Interviewer: The target is small ribosomal subunit protein uS10 from Alphaproteobacteria.

Target sequence: MSGSQKITMYLRSYDSASLARAVSSIVETASRSGAKVSGPIPFPKRVRKFTVLRSPFANKEARDQFEIDSYCRLVILEIPEQFSSTVIEALKLLDLGSNVDVQIKAG

Starting antibody Fv, numbered sequentially along each chain: VH: QVQLVQSGAEVKKPGASVKVSCKASGYTSTRSITNWVRQAPGQGLEWMGEIGTNKFGKYYDEKFQGRVTMTRDTSISTAYMELSRLRSDDTAVYYCARTFLIDGEPRWYWGQGTTVTVSS VL: DIQMTQSPSFLSASVGDRVTITCRASQSYKDELAWYQQKPEKAPKRLIYKISNLESGVPSRFSGSGSGTEFTLTISSLQPEDFATYYCQQSSLTSYTFGQGTKLEIK

Predicted starting complex, target first:
């Protein structure tokens, strides 16, 4: 069962500069530790809008609309099995900042 | 040299919660991985979960999912594990095991253990 | 998930003996396997990491080897302070698994 391990990382932040720094840290750390890196792949920003009606009978012109944007990037790591634990430990030790959300999928 | 000191022994009733702390002293780093491991009387080691420097280093064993919360406060070099809805079979010694990045090298340390007794 | 089975669960030996403890994984192992020593009422102590790397301060009579699904801890000449319980531990991206332990007692 030798080969490489694939890790897919989804990064999201409301601050594009923070997201860019976090992605750069991951790419540098993974590459230095022996992983092959694909990405960063930008996703369309996620926009959330919500409407508050001022009156239960005012359907259109009494609405207020608010917007919150978030930015998303995808990074794929291909880690040779002999470096897997080293790369994973190094990534878990990274400080990516509190305003960056990261989801990891193995496989 | 780094030392980990855990909070003192706790006696709890079923249904309560416990929060165990694990403070690092000596040579410190803000980048760390904390693992929590428990050992019931006469039993082997059981991994509960870990928390790293950021969100993607937070994983709970499925046995504890929904009952455990792991947090940390880097300003005082302390990690926390909170276990809720305690049962008598949660009686165990709870250990923290922490990895710090010191001079570019990962170093592993264990706390002294915290005895939690759950009894009616 | 990966299950770790140690053998033997219990071992009686004399000072000076060469002892071998085996750890078997239910699936093919990645390169992160560790061995721990635990004495009564003490926290565990890591002896070996990444299959065969000796922790700093651990006597050279301890050694680790193995690959795939089978791993061994060897003590080349047993000393009085080596009577303890030994655990193997395997890690992955999202989980850690301990073997059930091997208690080593003086004959």
């Amino acid at each position: 069962m030798s080969g490489s391990q694939k890790i897919t990382m989804y990064l999201r932040s409301y601050d594009s500069a923070s997201l860019a720094r976090a992605v750069s840290s991951i790419v540098e750390t993974a590459s230095r530790s022996g992983a092959k890196v694909s990405g960063p792949i930008p996703f369309p920003k996620r926009v959330r809008k919500f409407t508050v009606l001022r009156s239960p009978f005012a359907n259109k012109e009494a609405r207020d609309q608010f917007e919150i944007d978030s930015y998303c990037r995808l990074v794929i790591l291909e880690i040779p099995e002999q470096f897997s634990s080293t790369v994973i430990e190094a990534l878990k030790l990274l400080d990516l900042g509190s305003n960056v959300d990261v989801q990891i999928k193995a496989g | 040299q780094v030392q980990l000191v855990q909070s003192g022994a706790e006696v709890k009733k079923p249904g309560a919660s416990v929060k165990v702390s694990c403070k690092a002293s000596g040579y410190t780093s803000t980048r760390s991985i904390t693992n929590w491991v428990r050992q019931a009387p006469g039993q082997g080691l059981e991994w509960m979960g870990e928390i790293g420097t950021n969100k993607f280093g937070k994983y709970y064993d499925e046995k504890f999912q929904g009952r455990v919360t792991m947090t940390r406060d880097t300003s005082i070099s302390t990690a926390y594990m909170e276990l809720s809805r305690l049962r008598s079979d949660d009686t165990a010694v709870y250990y923290c095991a922490r990895t710090f990045l010191i001079d570019g090298e990962p170093r592993w340390y264990w706390g002294q253990g915290t005895t939690v007794t759950v009894s009616s | 998930d990966i299950q770790m089975t140690q053998s033997p669960s219990f071992l009686s030996a004399s000072v000076g003996d060469r002892v071998t403890i085996t750890c078997r994984a239910s699936q093919s192992y990645k390169d992160e396997l560790a061995w721990y020593q635990q004495k009564p009422e003490k926290a565990p102590k890591r002896l070996i990491y990444k299959i065969s790397n000796l922790e700093s301060g651990v006597p050279s009579r301890f050694s680790g080897s193995g690959s795939g699904t089978e791993f061994t801890l060897t003590i080349s000449s047993l000393q009085p302070e080596d009577f303890a319980t030994y655990y193997c531990q395997q890690s992955s991206l999202t989980s850690y698994t301990f073997g059930q332990g091997t208690k080593l007692e003086i004959k």

Designer: The structures and binding effects, however plausible, are computed rather than measured.

Interviewer: Would changing VH serine 32 to tryptophan and VH glutamate 50 to tyrosine give me a better binder?

Designer: No, the prediction is an equivalent one, so the start remains the working design. VH position 32 only grazes the target either way. VH Tyr50 still rests against target Lys92 but loses the glutamate's salt bridge; new hydrogen bonds elsewhere may compensate.

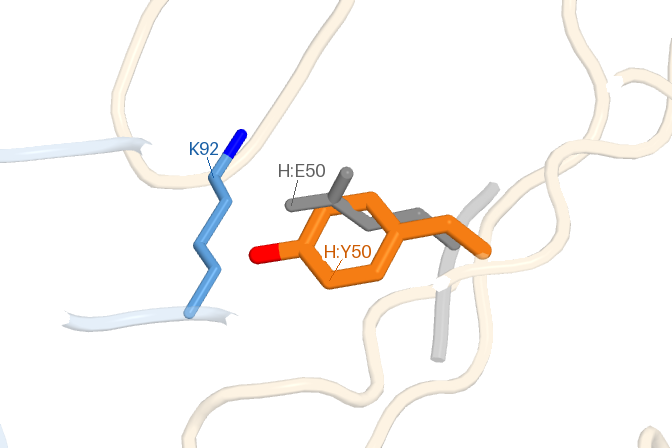
VH glutamate 50 to tyrosine beside target Lys92, with the old side chain gray, the new orange and the target blue. Only one of the repeated predictions is pictured each time, with dashes for its possible hydrogen bonds; only those that persist from model to model count as bonds in the text.

Interviewer: Is VL lysine 30 to glycine likely to strengthen binding?

Designer: Yes, by prediction, and it enters the working design. Packing against target Glu81 fades, while VL Asp31 and Lys50 gain contacts with target Ser85 and VL Glu32 loses its hydrogen bond there. Glycine's flexibility may let the loop settle better.

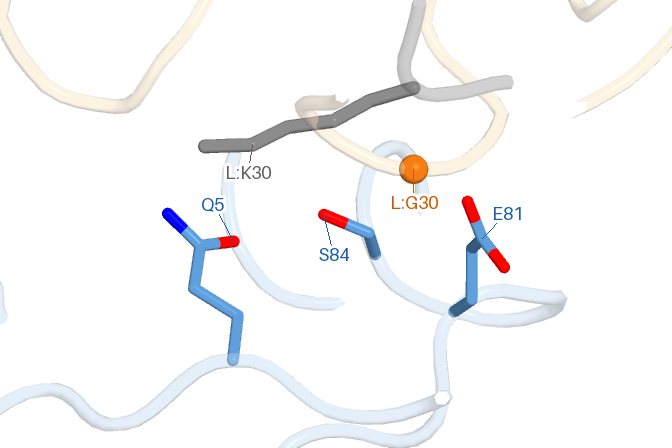
VL lysine 30 to glycine, with target Gln5, Glu81 and Ser84.

Interviewer: Does VH glycine 52 to serine, with VH asparagine 54 to aspartate, do anything to binding?

Designer: Yes, it greatly weakens predicted binding. VH Gly52 lies near target Lys92, and VH Asn54 against target Leu96. The variant cannot be placed reliably, so crowding and a misplaced charge are only guesses.

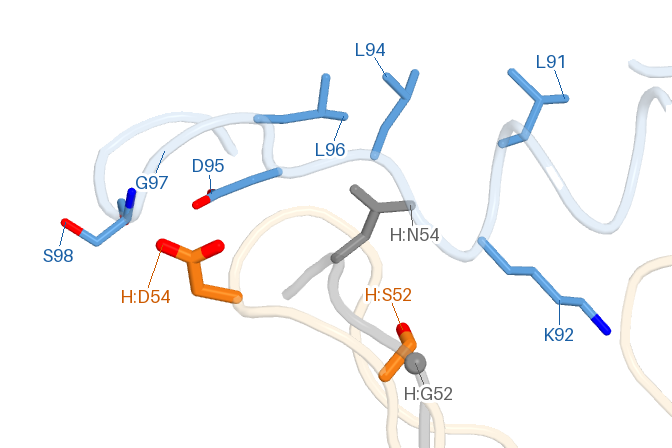
VH glycine 52 to serine and asparagine 54 to aspartate, overlaid on the earlier pose near target Lys92 and Leu96.

Interviewer: Should VL glycine 30 to alanine be avoided?

Designer: Yes, modelled binding drops. Alanine restores packing against target Glu81, but VL Lys50 loses target Ser85. Both lysine and alanine trail glycine, suggesting this loop prefers no side chain here.

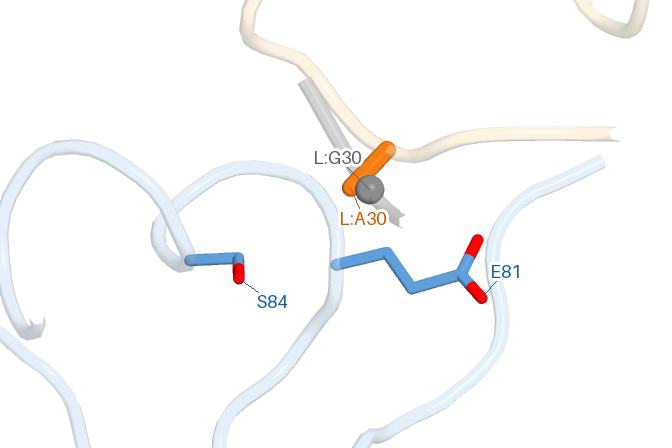
VL glycine 30 to alanine, with target Glu81 and Ser84.

Interviewer: Does VH phenylalanine 56 to leucine give better affinity than the working design has?

Designer: No, predicted affinity is about equal, so phenylalanine stays. Both touch target Val102 and Ile104, and leucine adds target Met9 and Leu91, while VL Lys50 loses target Ser85. This hydrophobic patch seems to accept either shape.

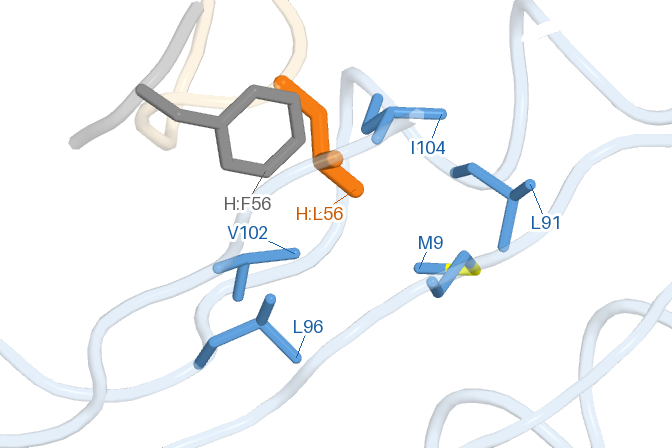
VH phenylalanine 56 to leucine, the old binder overlaid on the new pose, with target Met9, Leu91, Val102 and Ile104.

Interviewer: After VH asparagine 54 to tyrosine, does binding go down?

Designer: Yes, it is predicted to fall sharply. The ring may be too bulky for asparagine's place against target Leu96, though there is no dependable pose to confirm that.

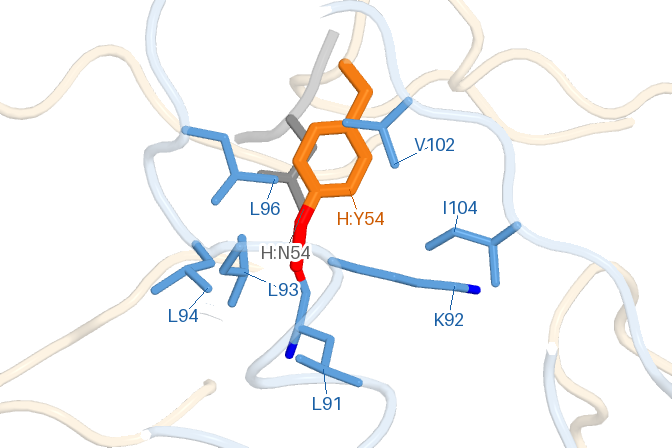
VH asparagine 54 to tyrosine, with target Leu91, Leu94 and Leu96.

Interviewer: Would ordering VH phenylalanine 56 to isoleucine with VH tryptophan 108 to histidine get me a better binder?

Designer: Yes, a better one as modelled, and both are carried forward. VH Ile56 keeps target Val102 and Ile104 and adds target Met9, Leu91 and Lys92. VH position 108 makes no stable target contact either way. The wider packing may help, but leucine made similar contacts without benefit, and neither replacement can be credited alone.

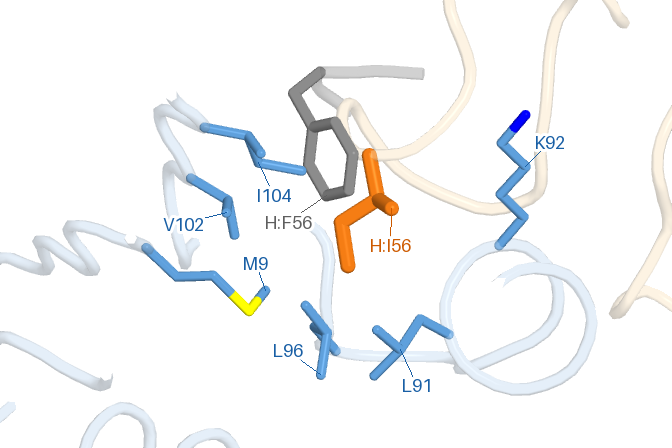
VH phenylalanine 56 to isoleucine, the old binder overlaid on the new pose, with target Met9, Leu91, Lys92, Val102 and Ile104.

Interviewer: Is VH threonine 99 to phenylalanine likely to strengthen binding?

Designer: No, it is expected to weaken it greatly. Either residue at this CDR-H3 position merely brushes target Glu89 and Leu93, so the contacts don't explain the loss.

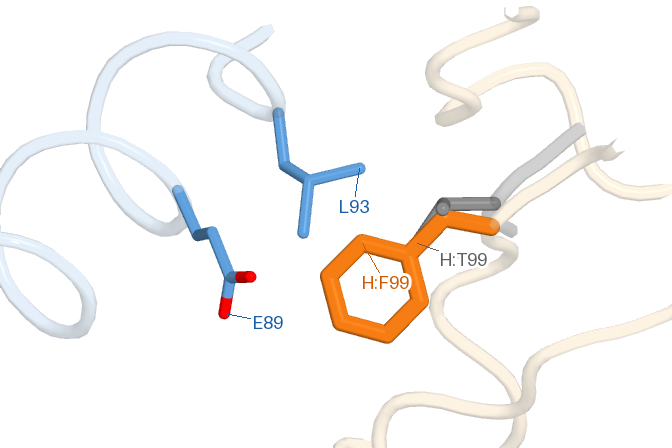
VH threonine 99 to phenylalanine, with target Glu89 and Leu93.

Interviewer: Do VH threonine 53 to proline and VH proline 106 to leucine together affect binding at all?

Designer: Yes, computed binding weakens. VH Thr53 hydrogen-bonds to the backbone of target Lys92 and Leu93; proline, lacking both an amide hydrogen and a hydroxyl, makes neither bond. VH Leu106 keeps target Glu89, but VH positions 101 and 106 both lose target Leu93. Either replacement could be responsible.

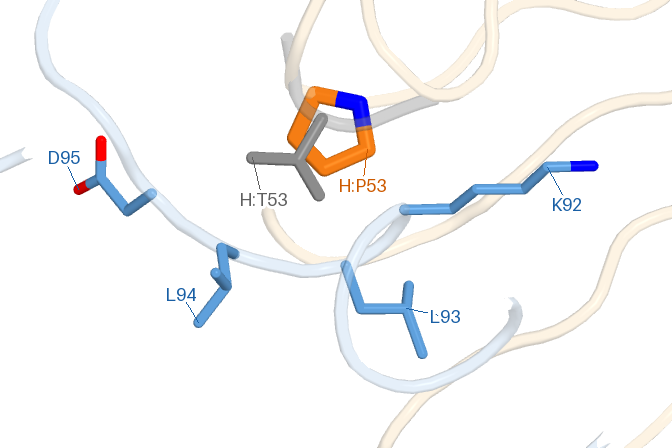
VH threonine 53 to proline, with target Lys92 through Asp95.

Interviewer: Should I avoid VH asparagine 54 to leucine?

Designer: Yes, predicted binding drops. Leucine reaches beyond target Leu96 to Leu91, Lys92 and Val102, but VH Thr53 loses a hydrogen bond, VH Lys55 its salt bridge to target Asp101, and VH Ile56 its contact with target Met9. The extra packing seems to unsettle CDR-H2.

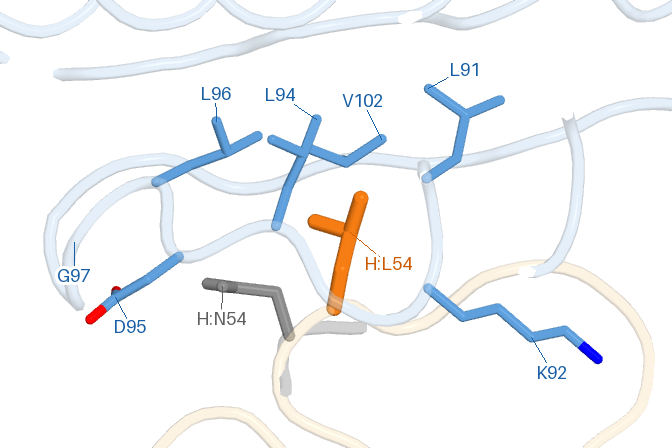
VH asparagine 54 to leucine, with target Leu91, Lys92, Leu96 and Val102.

Interviewer: Does VH threonine 99 to asparagine improve on the working design's affinity?

Designer: No, modelled affinity is about equal, so threonine stays. Asparagine turns a glancing contact with target Glu89 into a hydrogen bond, and VL Asp31 gains bonds too. VH Thr53 loses its bond to target Leu93, perhaps offsetting them.

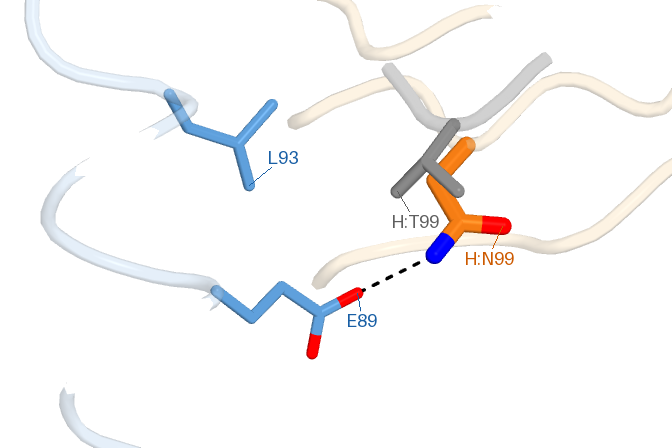
VH threonine 99 to asparagine, with target Glu89 and Leu93.

Interviewer: With VH arginine 31 to leucine and VH threonine 53 to asparagine, does binding fall?

Designer: Yes, steeply in the prediction. VH Arg31 packs against target Leu93 and bonds to its backbone, whereas leucine hardly reaches it. VH Asn53 keeps a bond to target Leu93 but loses the backbone pairing with target Lys92 and the contact with target Asp95.

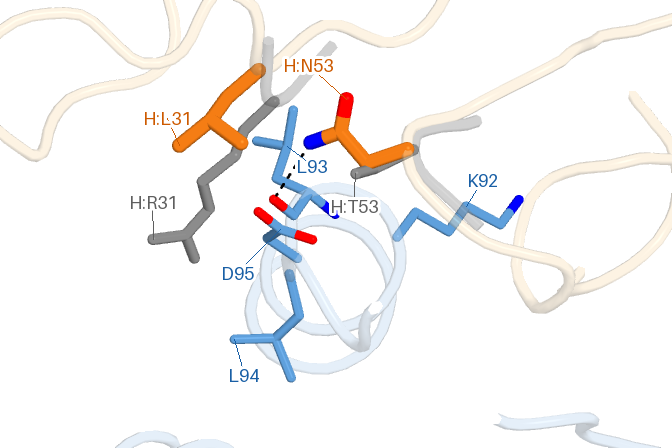
VH arginine 31 to leucine and threonine 53 to asparagine, with target Lys92 through Asp95.

Interviewer: Would VH arginine 31 to phenylalanine alone give me a better binder?

Designer: No, a far worse one is predicted. The ring lies against target Asp95, giving up both the packing and the hydrogen bond at target Leu93. That suggests arginine's long, hydrogen-donating side chain suits this spot better than a hydrophobic one.

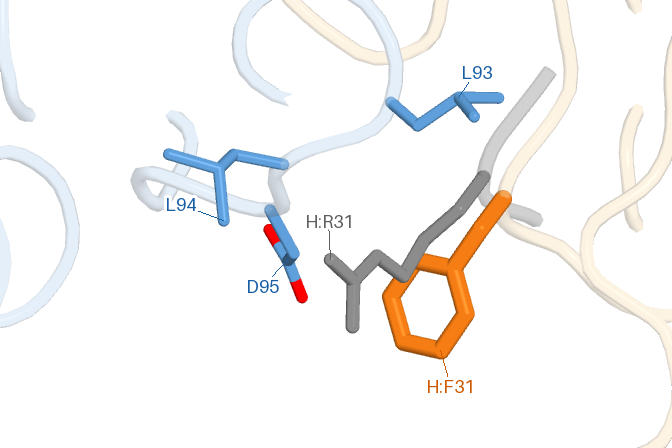
VH arginine 31 to phenylalanine, with target Leu93, Leu94 and Asp95.

Interviewer: Is VH isoleucine 56 to glutamate likely to tighten binding?

Designer: No, computed binding is much weaker, with no trustworthy pose. Isoleucine sits among target Met9, Leu91, Val102 and Ile104, where burying a charge would probably be costly.

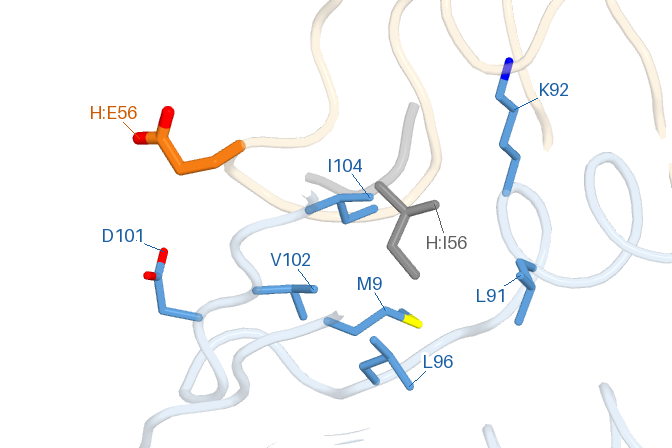
VH isoleucine 56 to glutamate, overlaid on the earlier pose, with target Met9, Leu91, Val102 and Ile104.

Interviewer: Does VH glutamate 50 to leucine, with VL leucine 93 to aspartate, change anything?

Designer: Yes, predicted binding weakens greatly, and the pose is uncertain. The variant removes the salt bridge to target Lys92 and puts a charge where VL Leu93 meets target Ile7 and Ile88. The earlier VH Tyr50 variant tolerated losing that bridge, so I suspect the aspartate, though it isn't isolated.

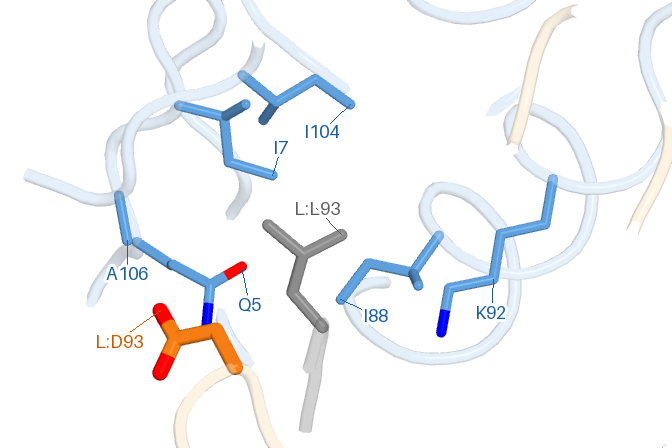
VL leucine 93 to aspartate, overlaid on the earlier pose, with target Ile7, Ile88 and Lys92.

Interviewer: Should VL serine 28 to glycine plus VL glutamate 32 to glycine be avoided?

Designer: No, the pair boosts predicted binding and joins the working design. The serine's hydrogen bond to target Glu81 goes, and the glutamate's packing against target Ser85 fades, but VL Asp31 gains hydrogen bonds to target Glu81 and Ser84. A more flexible CDR-L1 may seat that aspartate better.

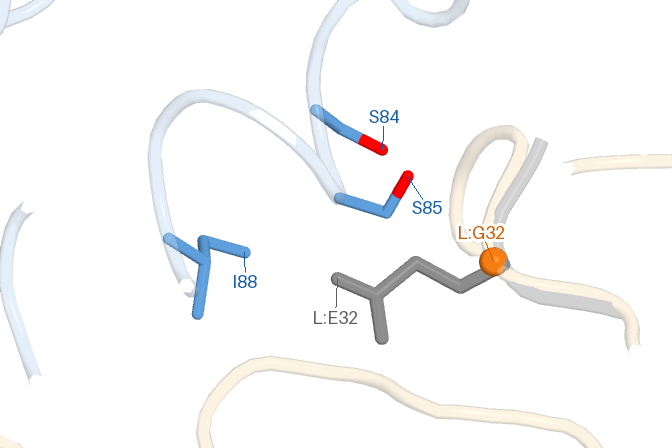
VL glutamate 32 to glycine, with target Ser84, Ser85 and Ile88.

Interviewer: Does VH glycine 57 to tyrosine give better affinity than the working design has?

Designer: No, predicted affinity is poorer. Glycine only skims target Lys92, while tyrosine presses against target Leu91, Lys92 and Ile104. However, VH Asn54 and Ile56 lose contacts with target Leu91, and VH Lys55 loses its salt bridge. The ring apparently displaces its neighbours.

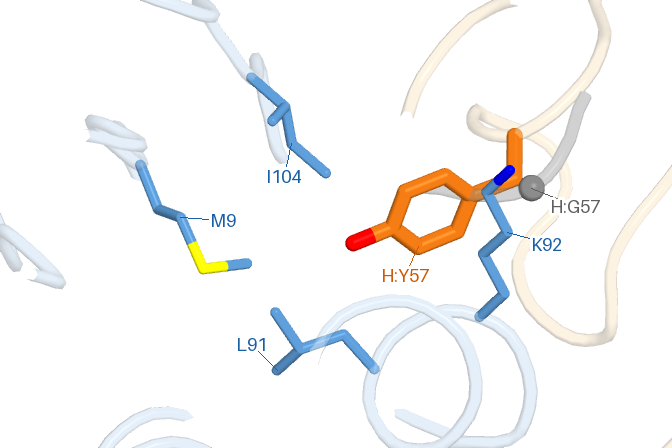
VH glycine 57 to tyrosine, with target Met9, Leu91, Lys92 and Ile104.

Interviewer: Which design comes out best overall?

Designer: The one with VL Gly28, Gly30 and Gly32 and VH Ile56 and His108. It is predicted to bind far better than the start, with a confidently modelled interface.

Its sequence: VH: QVQLVQSGAEVKKPGASVKVSCKASGYTSTRSITNWVRQAPGQGLEWMGEIGTNKIGKYYDEKFQGRVTMTRDTSISTAYMELSRLRSDDTAVYYCARTFLIDGEPRHYWGQGTTVTVSS VL: DIQMTQSPSFLSASVGDRVTITCRASQGYGDGLAWYQQKPEKAPKRLIYKISNLESGVPSRFSGSGSGTEFTLTISSLQPEDFATYYCQQSSLTSYTFGQGTKLEIK

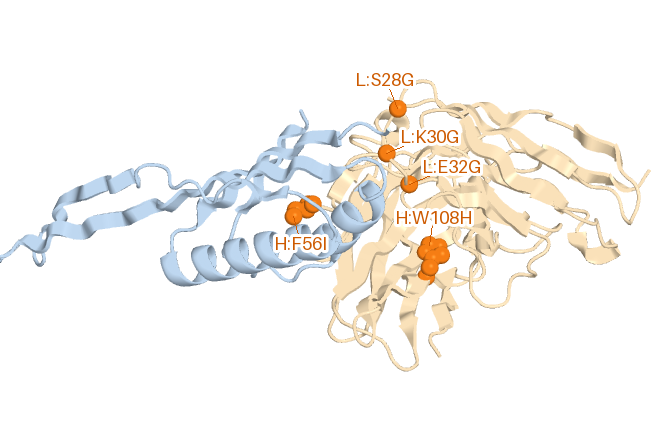
The final complex, with the target pale blue, the binder pale orange and side chains that differ from the start as orange spheres.

Interviewer: So what does this target want from a binder?

Designer: The predictions favor a hydrophobic side chain at VH 56, against target Met9, Leu91, Val102 and Ile104, and probably another at VL 93, against target Ile7 and Ile88. They favor compact polar residues, VH Thr53 and Asn54, bonding to the target backbone around Lys92, flanked by salt bridges from VH Glu50 to target Lys92 and VH Lys55 to target Asp101. VH Ile33, Leu101 and Pro106 cover the target helix at Glu89 and Leu93. In CDR-L1, they favor glycines around VL Asp31, which bonds to target Glu81, Ser84 and Ser85.

They also favor keeping VH Arg31, although it is not among the final design's main contacts. They disfavor charges on the hydrophobic patches, bulky side chains at VH 54, 57 and 99, and added packing that costs neighbouring residues their polar bonds.